Scientist: The binder covers a mostly helical face of the addiction module toxin RelE from Pseudomonadota, along with a strand near its N-terminus. It is an antibody Fv.

The target sequence is: MRVSFNPEALAEAEEATRWYRDNGGSSPSRAFTQELRRVVLLASEQPGIGNAGLHGTVRLYFKRFPYTLVFRIQGESVRVIAIAHQSRRPGYWVERR

The starting design is: VH: QVQLQQSGPRLVRPSQTLSLTCAISGDSITSSSRYWNWIRQSPSRGLEWLGYTRYGSSWKNDYAVSVKSRITVNPDTSRNQFTLQLNSVTPEDTALYYCARSSTRSHFAYWGQGTLVTVSS VL: QSALTQPASVSGSPGQSITISCTGTSSDVLAYDTVSWYQQHPDKAPKVLLYYVGFAASGVSSRFSGSKSGNTASLTISGLQAEDQADYHCSSLDSNDQLVFGGGTKLTVL

This is the structural model for those sequences.
Amino acid sequence: MRVSFNPEALAEAEEATRWYRDNGGSSPSRAFTQELRRVVLLASEQPGIGNAGLHGTVRLYFKRFPYTLVFRIQGESVRVIAIAHQSRRPGYWVERR
Amino acid sequence: QVQLQQSGPRLVRPSQTLSLTCAISGDSITSSSRYWNWIRQSPSRGLEWLGYTRYGSSWKNDYAVSVKSRITVNPDTSRNQFTLQLNSVTPEDTALYYCARSSTRSHFAYWGQGTLVTVSS
Amino acid sequence: QSALTQPASVSGSPGQSITISCTGTSSDVLAYDTVSWYQQHPDKAPKVLLYYVGFAASGVSSRFSGSKSGNTASLTISGLQAEDQADYHCSSLDSNDQLVFGGGTKLTVL
């Protein structure tokens, strides 16, 4: 399936990547972007594998990072709604399309 | 909807400061999750990212190592625009200059129309 | 010289598939998975096609696909059309968190 990002979700990915670079160096930052790509591809290849979430979303957890991929299926596409840090309020992304 | 409109002089003499402006419509320069960038293009070097400003808890800037000692990118919230200042220019700074908005440091979805700046005597 | 190397030119016929390569001079391109691809027609600003190696930007045809293997990212254009004739640029973050672009590839559709 094709993948698209809500612009705020894409910005969250960038902020996390930058945070790990600034606080952990290039190694954890690279690991985060690799894990991000892995989880998004998993959602696109096996859209039924995640946990059901609020407002028609599905959730997939990152390995070794405290983040959750929040996405919807829109026609033949996976729409990434959020790259959500687990400390954020549940559903803070609810207005995103 | 989002549009970036560039302005500024097209001829600058060596050792002077190159100044360009990018006016934003359809978005706010203080919008979260936005990077406001300058990128240039020349036949010899291709596309080069120069730097950005972004709004967070405060204004944050980052610049390419190649120009870091000479560049400033300044936001202007009252006019909803941002500027490039590149000091001490040489003919090697001759290029087509673009402003661009991105959501990441590598995803430039919106570009200005470009301004060809010639640095010569 | 760019940290990303692209061929200067490639060509193909309508209906064919072509691939444009983007090779890092260091392994940092591979480590970040932040490769983007841009299409640029003459006298126009670049238009983003792909980001994070192979995710399509809004409104981009499924004929454009991206992949990465080893220290090389690839843009593949299937079902080549006359309007695909343009310059193509790759970009990525390097090991110093600096954005770098490849030198560009001119695609000619014959």

Colleague: Binder residues take H: or L: for the heavy or light chain, numbered sequentially along each, and target residues have no prefix. The structures are modeled, and every binding effect is a prediction drawn from them.

Scientist: Does L:L30I, in CDR-L1, reduce the binder's affinity for the target?

Colleague: No, it is predicted to raise it, and this variant becomes the running best. Neither leucine nor isoleucine holds a lasting contact with the target. Elsewhere, target T33 loses a backbone hydrogen bond with L:Y32 and gains packing from L:Y52, so the effect may be indirect.

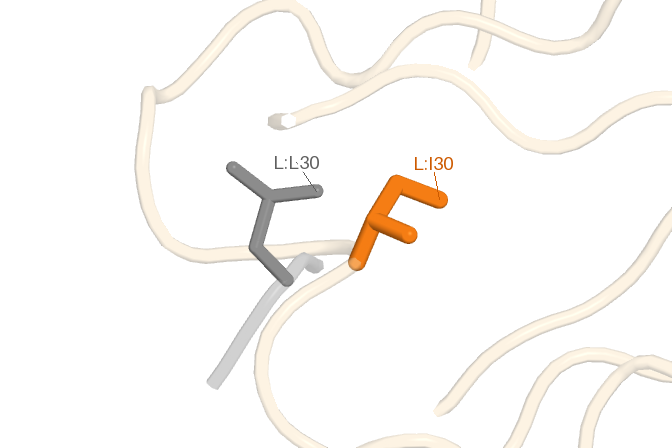
L:L30I, with the old side chain gray and the new one orange; target residues are blue in close-ups, but none is near enough to appear here. In every panel, a dashed line is a polar contact in that particular model; the text follows the consensus of the predictions, so the two can differ.

Scientist: Does L:N96S, in CDR-L3, make a better or a worse binder?

Colleague: Neither; predicted binding stays comparable, and the running best stands. The asparagine only grazes target R21 and the serine has no stable partner, so little seems to be at stake.

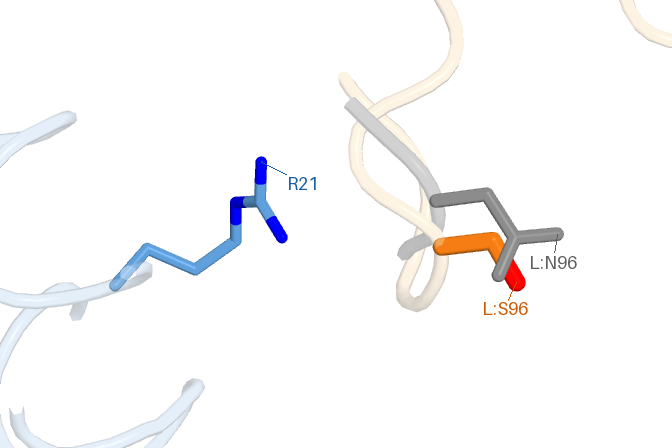
L:N96S with target R21.

Scientist: With H:S33R in CDR-H1 and L:A56L in CDR-L2, does the binder attach better?

Colleague: No, it is expected to attach about as before, so neither is kept. H:S33 rests against target E8, whereas the arginine forms salt bridges with E8 and E15 and lies against A11 and E15. It also comes near target R88 and R96, whose like charge may offset the gain. L:L56 packs against R2, which the alanine only brushes, and H:Y35 gains a hydrogen bond to R18.

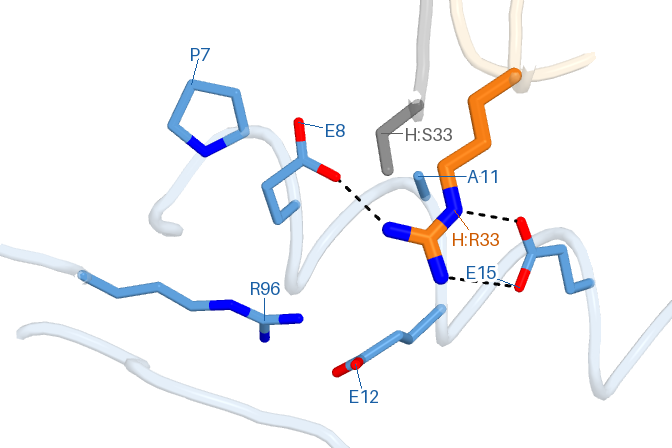
H:S33R with target P7, E8, A11, E12, E15 and R96.

Scientist: How does a variant with L:F55Y and L:A56M, both in CDR-L2, compare with the running best?

Colleague: It is predicted to underperform by a wide margin and is dropped. L:F55 lies against target V3, F5, R37, V40 and L41, a largely hydrophobic patch. Tyrosine loses R37 and L41, perhaps because its hydroxyl is hard to accommodate there, while the methionine meets R2. The salt bridge from H:R105 to E14 also disappears. Neither replacement can be blamed alone.

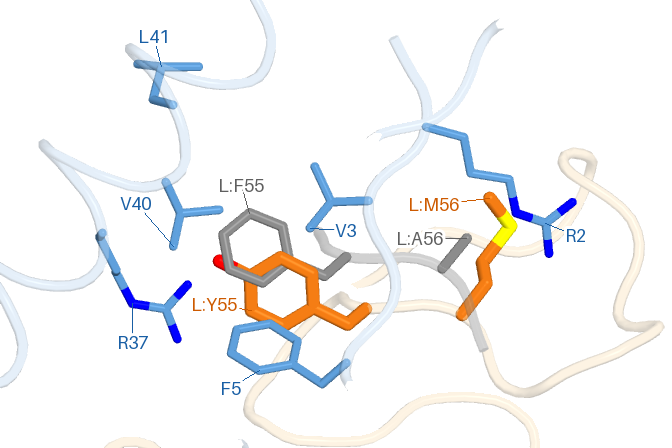
L:F55Y and L:A56M with target R2, V3, F5, R37, V40 and L41.

Scientist: Do H:S32G in CDR-H1 and L:A57W in CDR-L2 reduce affinity?

Colleague: No, they raise the predicted affinity, and both join the running best. Glycine gives up the serine's faint contact with target E8, and the tryptophan skims L10 where the alanine skims R2. Such marginal contacts do not explain the gain.

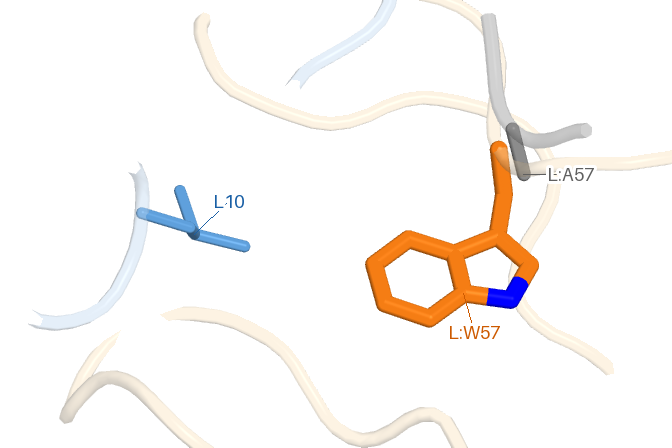
L:A57W with target L10.

Scientist: Is the binder better or worse with H:S103H in CDR-H3 and L:A31R in CDR-L1?

Colleague: Far worse in the prediction, so both are discarded. The histidine packs against target P7, replacing the serine's light touch on L10 and E14. L:A31 has a backbone hydrogen bond with Q34, which the arginine hardly reaches, although L:Y32 gains a hydrogen bond to R30. The lost bond or a poorly fitting histidine could be responsible.

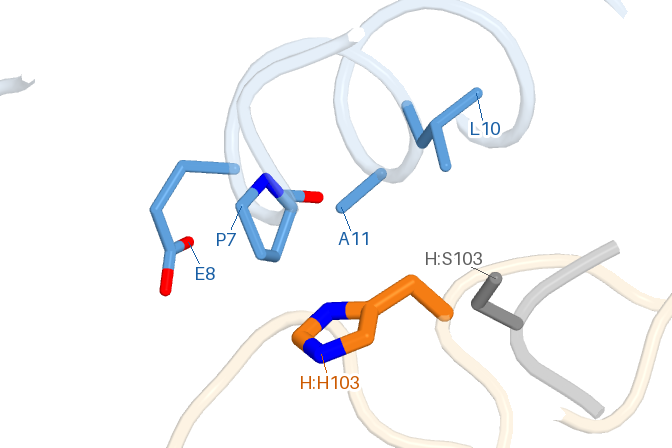
H:S103H with target P7, E8, L10 and A11.

Scientist: Does the binder attach better after H:S103I alone?

Colleague: Yes, it is predicted to attach better, and this becomes the running best. Isoleucine settles against target P7, L10 and A11. These form a nonpolar patch on one helix, which a branched hydrocarbon side chain probably covers better than a small, polar serine.

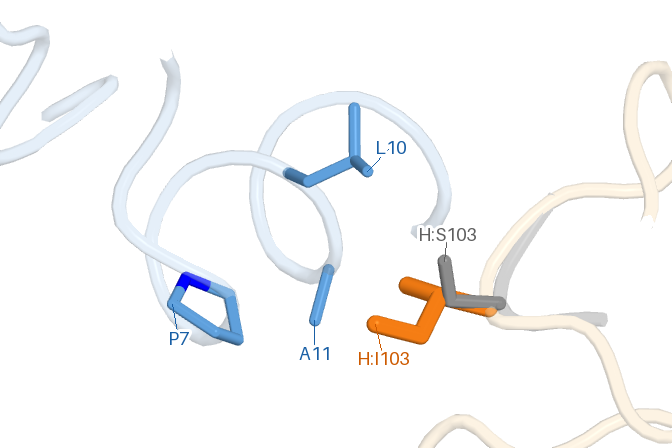
H:S103I with target P7, L10 and A11.

Scientist: How do H:R105F in CDR-H3 and L:D94A in CDR-L3 fare against the running best?

Colleague: The variant is expected to fall far short and is set aside. H:R105 makes a salt bridge with target E14 and a hydrogen bond to T17. Phenylalanine still leans on E14, but its ring can supply neither bond. L:D94A removes only a glancing contact with R30, so losing the arginine is the likelier cause, though it is not isolated.

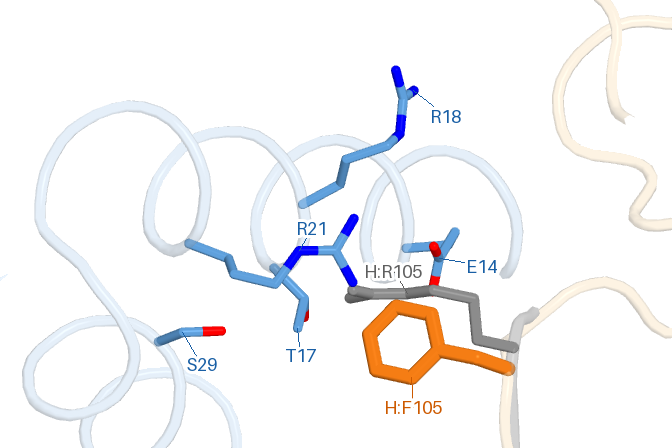
H:R105F with target E14, T17, R18, R21 and S29.

Scientist: Does combining H:I103S and L:W57A, which restore the starting residues, reduce affinity?

Colleague: Yes, predicted affinity falls sharply, so the isoleucine and tryptophan stay. Serine gives up the packing against target P7, L10 and A11, and alanine loses the slight touch on L10. Hydrogen bonds from H:Y35 to R18 and H:R105 to T17 also go, while L:Y51 gains contacts with F5 and L10. This fits the value of H:I103 but leaves the tryptophan's share unresolved.

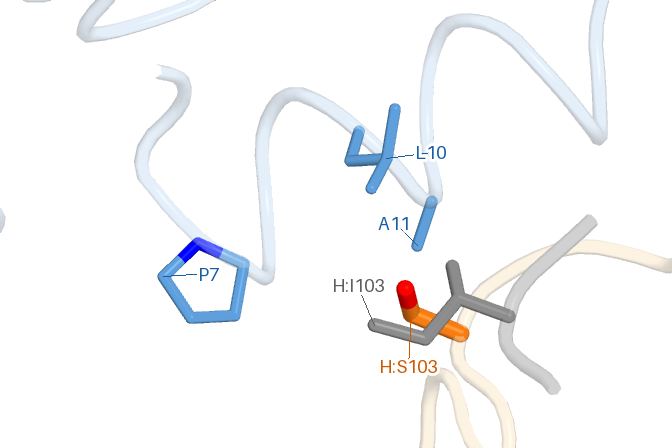
H:I103S with target P7, L10 and A11.

Scientist: Do H:R54Y in CDR-H2 and H:I103V make a better or a worse binder?

Colleague: Neither; modeled binding is comparable, and the running best is unchanged. Tyrosine keeps the packing against target R18 but removes both a salt bridge with E15 and a positive charge beside R18, effects that may cancel. The shorter valine loses P7 yet still covers L10 and A11.

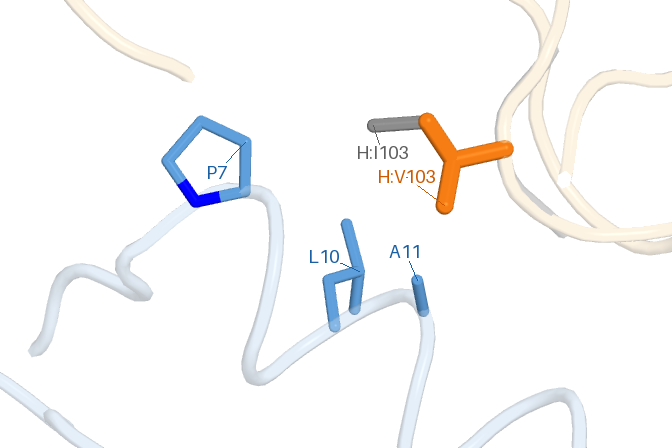
H:I103V with target P7, L10 and A11.

Scientist: After L:Y52I, in CDR-L2, does the binder attach better?

Colleague: No, it is predicted to attach much less well, and the tyrosine stays. L:Y52 spans target F5, L10, T33 and L36, touching the strand and both helices. Isoleucine retains F5, L10 and a backbone hydrogen bond with R37, but apparently lacks the reach for the rest. The binder also shifts on the target, and H:Y35 loses its hydrogen bonds to E14 and R18.

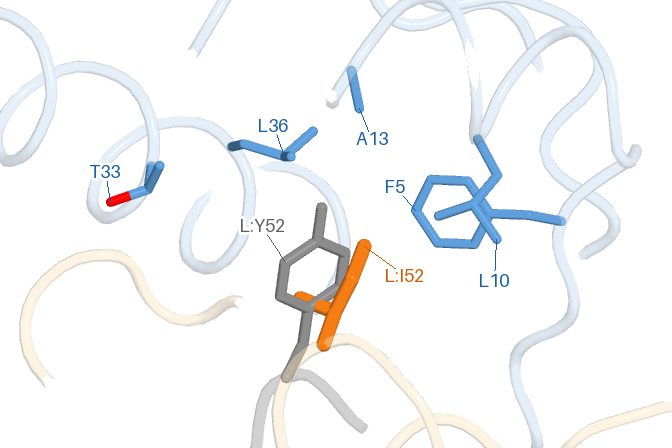
L:Y52I with target F5, L10, A13, T33 and L36.

Scientist: How does L:Y52R, together with L:S95R in CDR-L3, compare with the running best?

Colleague: It is predicted to underperform and is not kept. Of the tyrosine's partners, L:R52 retains only target L10, and a charge probably suits that mostly nonpolar site poorly. L:R95 makes a backbone hydrogen bond with R21, which the serine only brushes. Again the binder moves and H:Y35 loses its bonds to E14 and R18, suggesting that L:Y52 helps set the orientation.

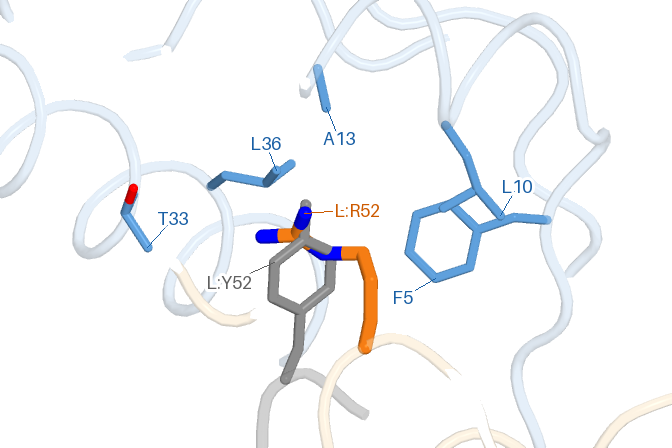
L:Y52R with target F5, L10, A13, T33 and L36.

Scientist: Do H:S33T in CDR-H1 and L:F55H in CDR-L2 reduce affinity?

Colleague: Yes, the predicted drop is large, and neither is carried forward. In the running best, H:S33 rests on target A11, and L:F55 on V3, F5, V40 and L41. The variant cannot be placed reliably, so its contacts are unknown. A more polar ring may suit that patch badly, as with L:F55Y, but both variants carry a second replacement.

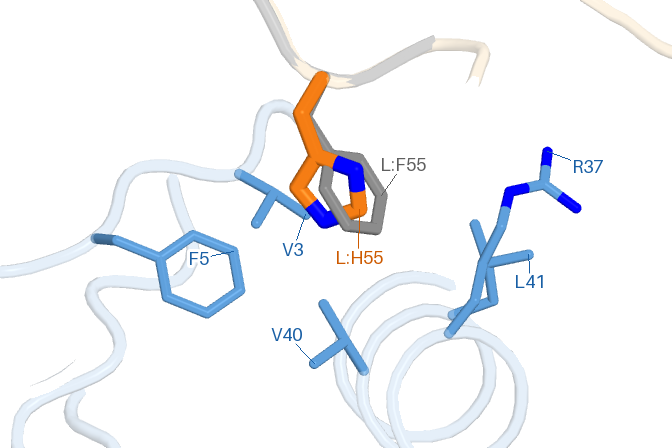
L:F55H laid onto the earlier design's pose, with target V3, F5, R37, V40 and L41.

Scientist: Is the binder better or worse with L:N96E, in CDR-L3?

Colleague: Neither; it is predicted to stay comparable, so the asparagine remains. Glutamate grazes target R30 as well as R21, but forms no salt bridge. Opposite charges seem to add little at such loose range.

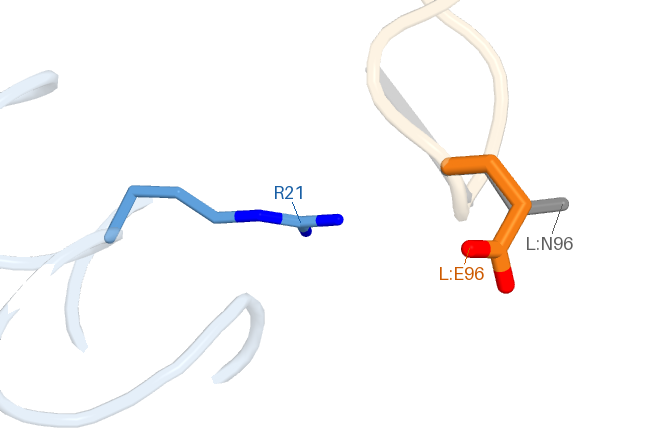
L:N96E with target R21.

Scientist: How does H:T104H, in CDR-H3, compare with the running best?

Colleague: It is expected to underperform, so the threonine stays. Both side chains pack against target L10 and E14, and histidine adds a hydrogen bond to E14. However, H:R54 loses its salt bridge with E15, H:R105 its hydrogen bond to T17, and L:Y52 its packing against L10. The larger ring may disturb its surroundings more than one bond repays.

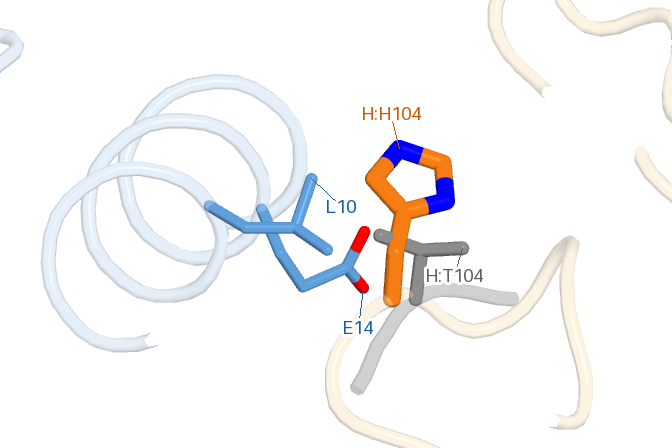
H:T104H with target L10 and E14.

Scientist: Which design comes out best overall?

Colleague: The one carrying H:S32G, H:S103I, L:L30I and L:A57W. It is predicted to bind far better than the start, and its interface is modeled with confidence.

Its sequence is: VH: QVQLQQSGPRLVRPSQTLSLTCAISGDSITSGSRYWNWIRQSPSRGLEWLGYTRYGSSWKNDYAVSVKSRITVNPDTSRNQFTLQLNSVTPEDTALYYCARSITRSHFAYWGQGTLVTVSS VL: QSALTQPASVSGSPGQSITISCTGTSSDVIAYDTVSWYQQHPDKAPKVLLYYVGFAWSGVSSRFSGSKSGNTASLTISGLQAEDQADYHCSSLDSNDQLVFGGGTKLTVL

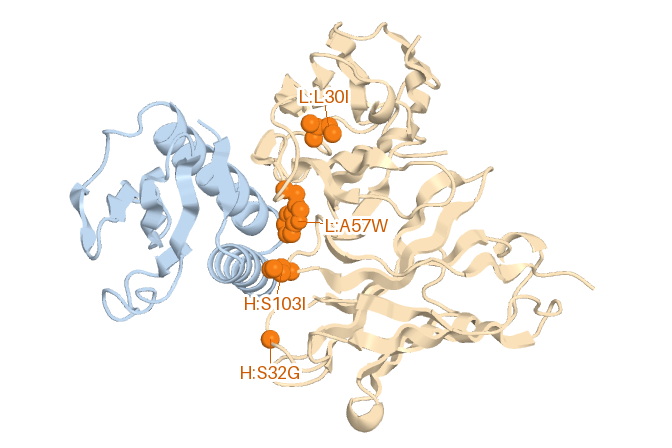
The whole final complex, with the target pale blue, the binder pale orange and side chains that differ from the start as orange spheres.

Scientist: What does this target want from a binder?

Colleague: The predictions favor covering its nonpolar surface: an aliphatic side chain such as H:I103 over P7, L10 and A11, the aromatic L:Y52 across F5, L10, T33 and L36, and the nonpolar ring of L:F55 on V3, F5, V40 and L41. The compact H:T104 fits beside L10 and E14.

Around these, the favored design pairs H:R105 with E14 and T17, H:Y35 with E14 and R18, and the acidic L:D33 and L:D97 with R37 and R21, respectively, though no variant replaces those last three binder residues. It also keeps L:I30 and the pair H:G32 and L:W57, whose predicted benefit direct contacts do not explain.

The predictions argue against losing the ring of L:Y52 or putting histidine in place of H:T104. Less firmly, since those replacements come in pairs, they disfavor making L:F55 more polar or removing the charge of H:R105. They give no reward to extra polar contacts that come with nearby like charges or displace existing bonds.